User: What chemical problem does this site on a MarR family transcriptional regulator from Geodermatophilaceae pose for a minibinder?

Target: MSVEQQAAGVDGTTCPPSLVELLTLVSRRVARGVTAALAEDGATLDTYRVMRALASGPGRSMSELGAVLCLPPPTATRLVDGLVDAALAYRLPDPGDGRRVLVHLSPGGRLRLDRLEALVVAHESALAAELGAGRVGALVRALTDLV

Starting binder: MSEEEVKKFKEKVIKIALELLKEEIKNIEPRKNLVSIQFKNHVIIYVYSDQGYFALIFNLKKKKLIRIEKGKDLEALVKKHLKIVKELEEKASQ

This is the structural model for those sequences.
Amino acid sequence: MSVEQQAAGVDGTTCPPSLVELLTLVSRRVARGVTAALAEDGATLDTYRVMRALASGPGRSMSELGAVLCLPPPTATRLVDGLVDAALAYRLPDPGDGRRVLVHLSPGGRLRLDRLEALVVAHESALAAELGAGRVGALVRALTDLV
Amino acid sequence: MSEEEVKKFKEKVIKIALELLKEEIKNIEPRKNLVSIQFKNHVIIYVYSDQGYFALIFNLKKKKLIRIEKGKDLEALVKKHLKIVKELEEKASQ
Repeated sequence: MSVEQQAAGVDGTTCPPSLVELLTLVSRRVARGVTAALAEDGATLDTYRVMRALASGPGRSMSELGAVLCLPPPTATRLVDGLVDAALAYRLPDPGDGRRVLVHLSPGGRLRLDRLEALVVAHESALAAELGAGRVGALVRALTDLV
Repeated sequence: MSEEEVKKFKEKVIKIALELLKEEIKNIEPRKNLVSIQFKNHVIIYVYSDQGYFALIFNLKKKKLIRIEKGKDLEALVKKHLKIVKELEEKASQ
């Protein structure tokens, strides 16, 4: 079902869709393509999101990771355990606070993330081909301001 | 990976792409460690990684990965994939 068909109203009415309806429909469309691309490479969207969060800094505690990604603690733990089992991440005590354990992306994890990032960008380029890069840029800037 | 090395990578990719295929390029989008170069039917993405470079070509309409290749020689990798995409774009136009 296309965005235009759903923009005419959820039940086919002439009422214009609300902002929340538009965001829901667009996020589903974008996520569908990205999820399929990641699955062809043996990854999930949640695994990709965890790896991105780990790449952005000097390591994260499990609580920081769960908060940044809005994931339930058991889900975040399961995802990190899977990355550690695959040698894509590791846990290390915080040198400044021995009670605190930080999760780090391994060199192999960073290499894998570079590949996954390129696949995500490739799939998002189909949107840029449809709307034009300028409109996509404006959309990204507007959404960034809302987060 | 130093910010200077990443900057030089992106500048070199963009320079070669514009020298060879300027009129076919619809958009160039540099990001942290990659450059995306969009054509009518395909996109090429060049990535700078800790262990060298890679390139991928993706078909925008079919939403399919066409190829991915690692390389240590950036200029050779860039020129090779620009040549491949030019041929693919010519076939898509026929």

Expert: The site is helical, with small alanines among larger nonpolar and charged side chains. The binder's strands must cover that uneven, oily surface while accommodating the charges. Every structure and binding outcome here comes from computation, not experiment.

User: With the starting binder as the working design, what about R31A, Q38E and F58M? These binder residues touch the target's V121, A129 and A122/H123, respectively.

Expert: The modelled interface deteriorates sharply. No reliable binding arrangement emerges, and no single edit can be blamed.

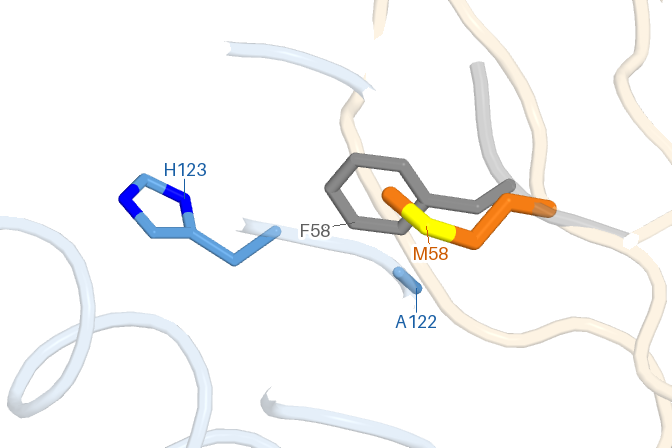
F58M near A122 and H123, with old side chains gray, new ones orange and target residues blue. Only one of the repeated predictions is pictured each time, with dashes for its possible hydrogen bonds; the text goes by what most predictions agree on, which may be fewer bonds.

User: Next come D50V, F54H and K63E. F54 rests on the target's D114, R115 and A118, while D50 grazes R110 and K63 grazes H123 and A126.

Expert: Together they are expected to hurt greatly. The binder's placement becomes uncertain, so contacts cannot explain why.

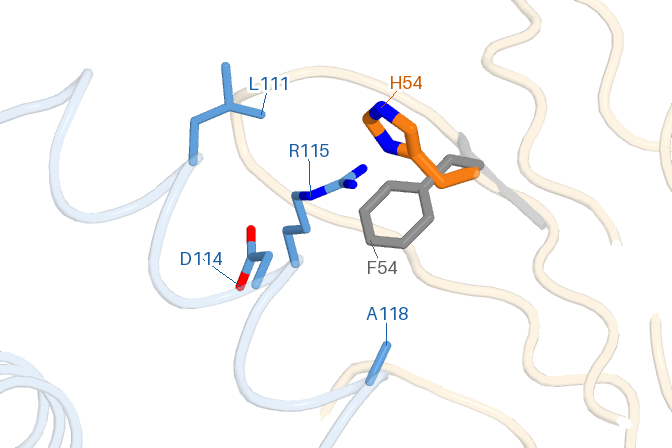
F54H, overlaid on the earlier pose, near L111, D114, R115 and A118.

User: And F54K alone, replacing that ring against D114, R115 and A118?

Expert: It is expected to reduce affinity substantially. Lysine only brushes R115, and the binder's S49 loses its hydrogen bond to target D114. A flexible, positive chain probably covers this patch poorly beside an arginine.

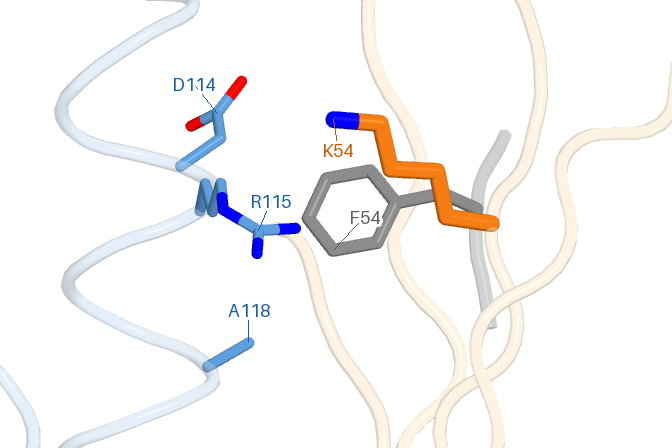
F54K beside D114, R115 and A118.

User: What about L56I, where leucine sits against target A118?

Expert: The modelled interaction is essentially unchanged. Isoleucine reaches both A118 and L119, suggesting that a similarly sized aliphatic side chain fits. The working design keeps leucine.

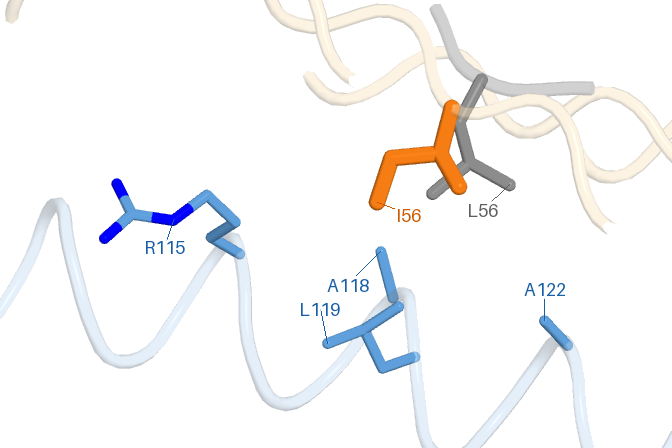
L56I among R115, A118, L119 and A122.

User: Consider I45L, D50G and F58W. I45 contacts the target's A118, V121 and A122, D50 skims R110, and F58 meets A122 and H123.

Expert: This candidate is computed to be strongly unfavorable. It has no dependable pose; tryptophan might crowd the helix, but its effect is not isolated.

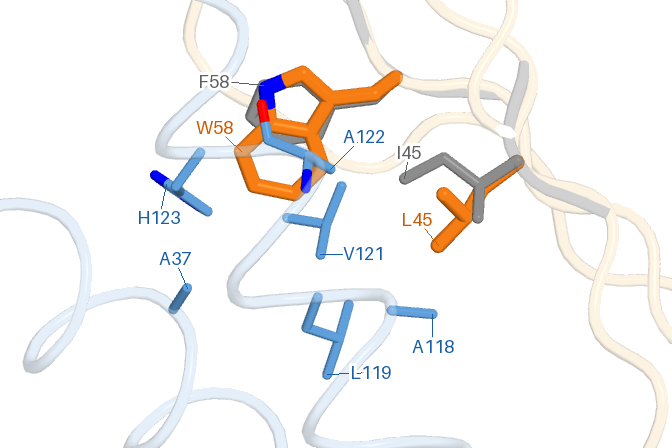
F58W and I45L, overlaid on the earlier pose, near A118, V121, A122 and H123.

User: How about Y48W, D50F and L60I? Y48 and D50 lightly touch the target's D114 and R110, and L60 leans on S125.

Expert: The modelled interaction gets much weaker. Both new rings remain marginal, while I60 meets A126 and A129. The binder's V43 loses A122 and its F54 loses D114, so central packing may suffer.

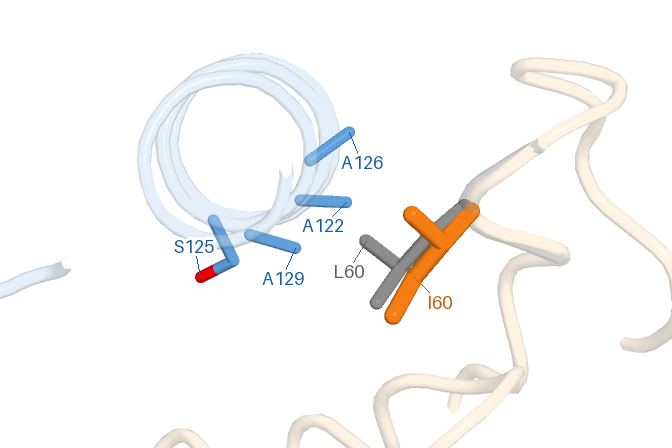
L60I near A122, S125, A126 and A129.

User: S36 only grazes the target's V121 and S125. What does S36A do?

Expert: Predicted affinity stays about level. Alanine still grazes V121, so the hydroxyl seems to contribute little. The edit is not kept.

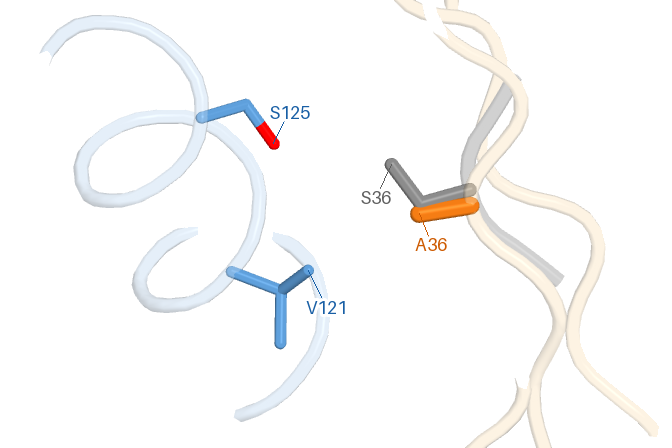
S36A beside V121 and S125.

User: Take Q38S, F54W and L56F, at positions touching the target's A129, D114/R115/A118 and A118, respectively.

Expert: They are expected to hurt badly. S38 skims S125, W54 shifts to L111, and F56 covers R115 and A118. The two enlarged neighbors may compete for room.

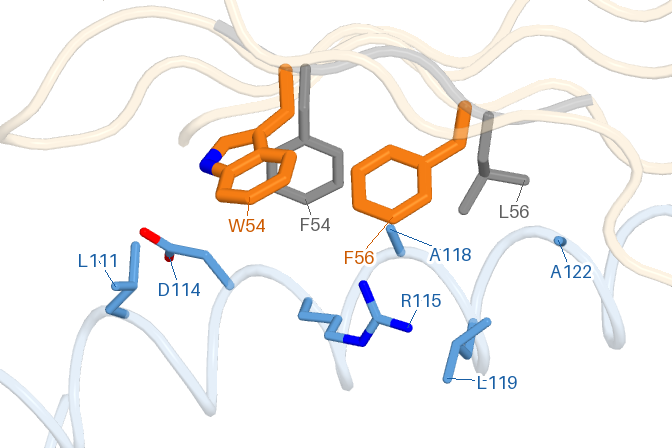
F54W and L56F near L111, D114, R115 and A118.

User: F54Y adds just a hydroxyl to the ring on D114, R115 and A118. What happens?

Expert: It is expected to reduce affinity. Tyrosine trades those contacts for target L111, perhaps because the hydroxyl cannot fit in the original orientation.

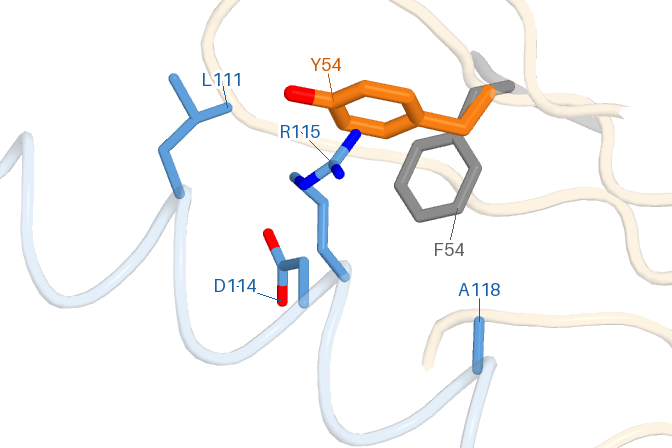
F54Y near L111, D114, R115 and A118.

User: What of R31E, Y48W and L60I? R31 lies on target V121, Y48 brushes D114, and L60 contacts S125.

Expert: The modelled interface deteriorates severely, leaving no trustworthy pose. Glutamate could repel the target's nearby E124, but Y48W and L60I also appeared in an earlier unfavorable candidate.

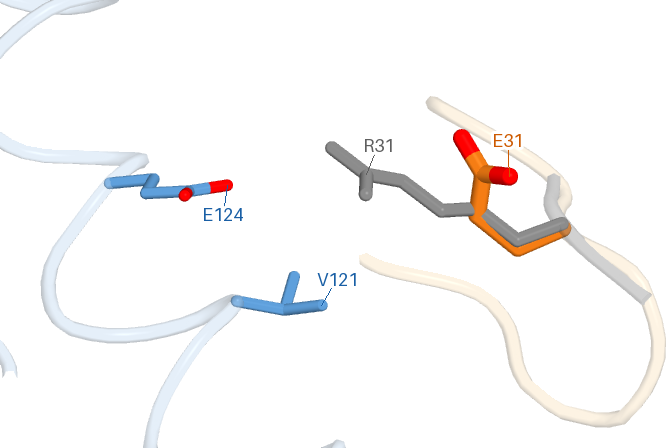
R31E, overlaid on the earlier pose, near V121 and E124.

User: And N27M, F54V and L56F? N27 touches target A133, F54 covers D114, R115 and A118, and L56 meets A118.

Expert: The combination is computed to be highly unfavorable. M27 retains A133, V54 has no lasting contact, and F56 takes up R115 and A118. Shrinking one neighbor apparently does not compensate for enlarging the other.

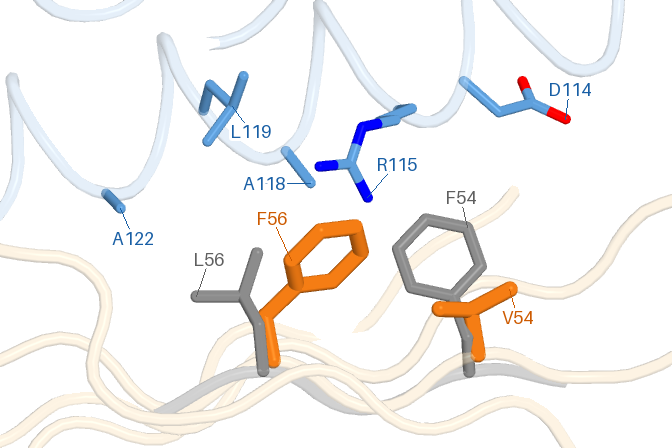
L56F and F54V near D114, R115, A118 and L119.

User: What does L56F do by itself, in place of the leucine on A118?

Expert: The modelled interaction gets far weaker. The ring contacts R115 and A118, while binder F54 leaves D114 and R115 for L111. F56 probably displaces its neighbor, which could contribute to both earlier results containing it.

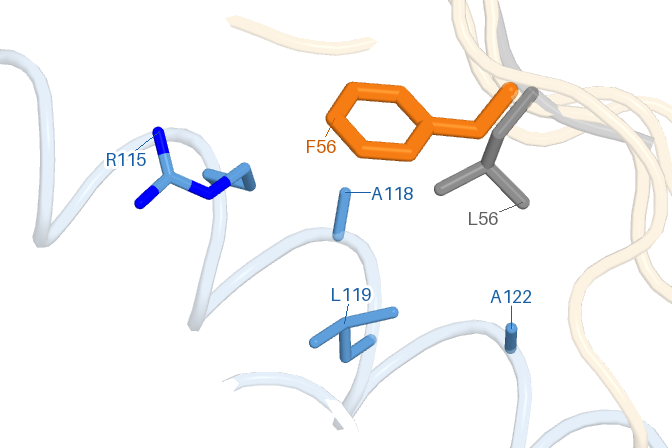
L56F among R115, A118, L119 and A122.

User: Now S49N, F54K and F58I. S49 hydrogen-bonds to target D114, F54 covers D114, R115 and A118, and F58 meets A122 and H123.

Expert: These are expected to reduce affinity greatly. The binder adopts another pose, with N49 grazing E40, K54 lacking a stable partner and I58 on A118. F54K is damaging alone, so the other edits' effects remain unclear.

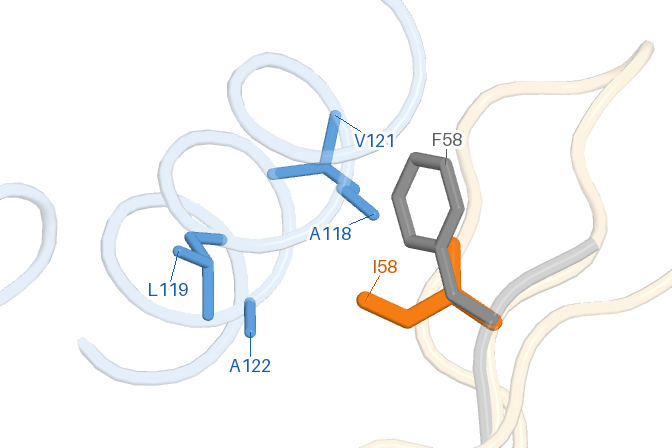
F58I near A118, L119, V121 and A122, with the old binder overlaid on the new pose.

User: What about Q38I, replacing the glutamine against target A129?

Expert: It is expected to help, and it joins the working design. Isoleucine itself only brushes S125, but binder L56 gains L119, L60 gains A129, and K63 forms a salt bridge with target E130. Isoleucine favors strands and may subtly reseat the sheet, though those contacts also appear in unsuccessful candidates and do not fully explain the gain.

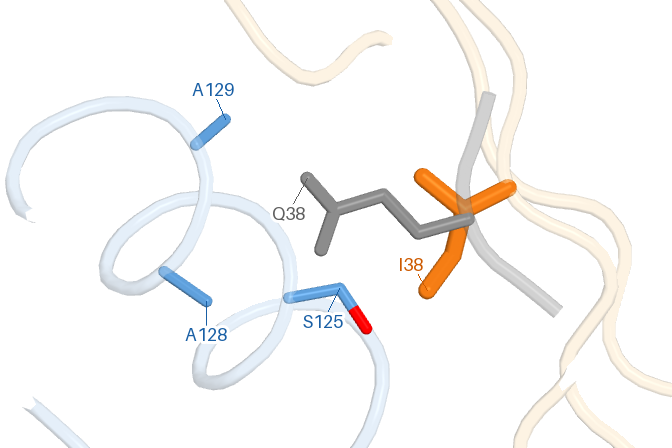
Q38I near S125, A128 and A129.

User: On that background, consider I45V, F54I and F58Y. I45 touches the target's A118, V121 and A122, F54 now touches D114 and R115, and F58 meets A122 and H123.

Expert: The modelled interface improves, and all three carry forward. V45 keeps A118 and A122, and I54 keeps D114 and R115. Y58 adds contact with L119 and a hydrogen bond to H123. Smaller side chains may let the sheet settle while tyrosine anchors it, but the credit cannot be divided.

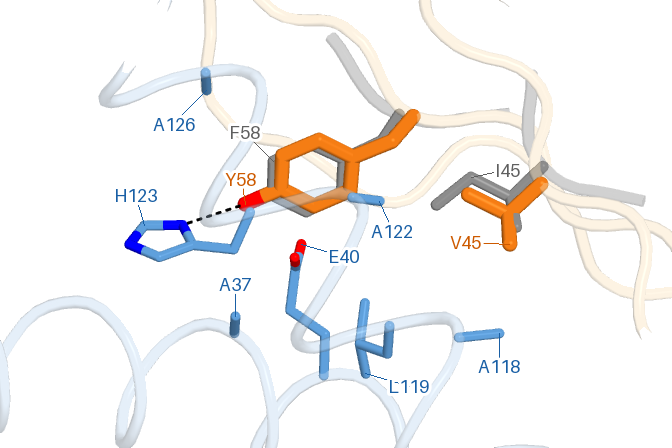
F58Y and I45V near A118, L119, A122 and H123.

User: In this working design, Q51 hydrogen-bonds to the backbone of target P107 and rests on L111. What about Q51R?

Expert: The edit is computed to be roughly neutral and is not adopted. Arginine makes no persistent contact, suggesting that this loop's interactions are dispensable.

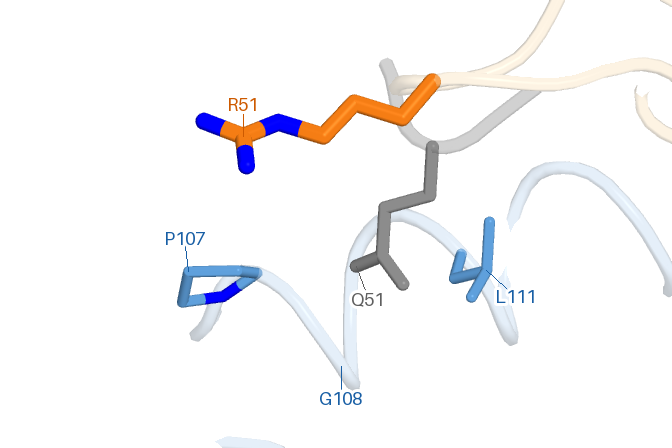
Q51R near P107, G108 and L111.

User: Which design is best overall, and what does this target want?

Expert: The best carries Q38I, I45V, F54I and F58Y. Its modelled interface is confident, with predicted binding far better than at the start.

Final binder: MSEEEVKKFKEKVIKIALELLKEEIKNIEPRKNLVSIIFKNHVIVYVYSDQGYIALIYNLKKKKLIRIEKGKDLEALVKKHLKIVKELEEKASQ

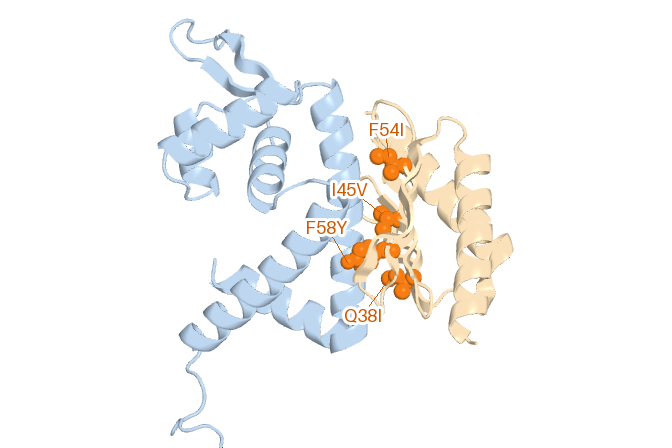
The final complex, with the target pale blue, the binder pale orange and changed side chains as orange spheres.

The predictions favor compact nonpolar side chains at binder positions 43, 45 and 56 over the target's A118, L119 and A122, with leucine or isoleucine at 56. They favor isoleucine at 38 and, in combination with V45, I54 against D114 and R115 and Y58 bonding to H123. Around this core, the best design pairs binder S49 with target D114, R31 with E124 and K63 with E130, though those pairs are not tested individually. The clearest things to avoid are lysine or tyrosine at 54 and phenylalanine at 56.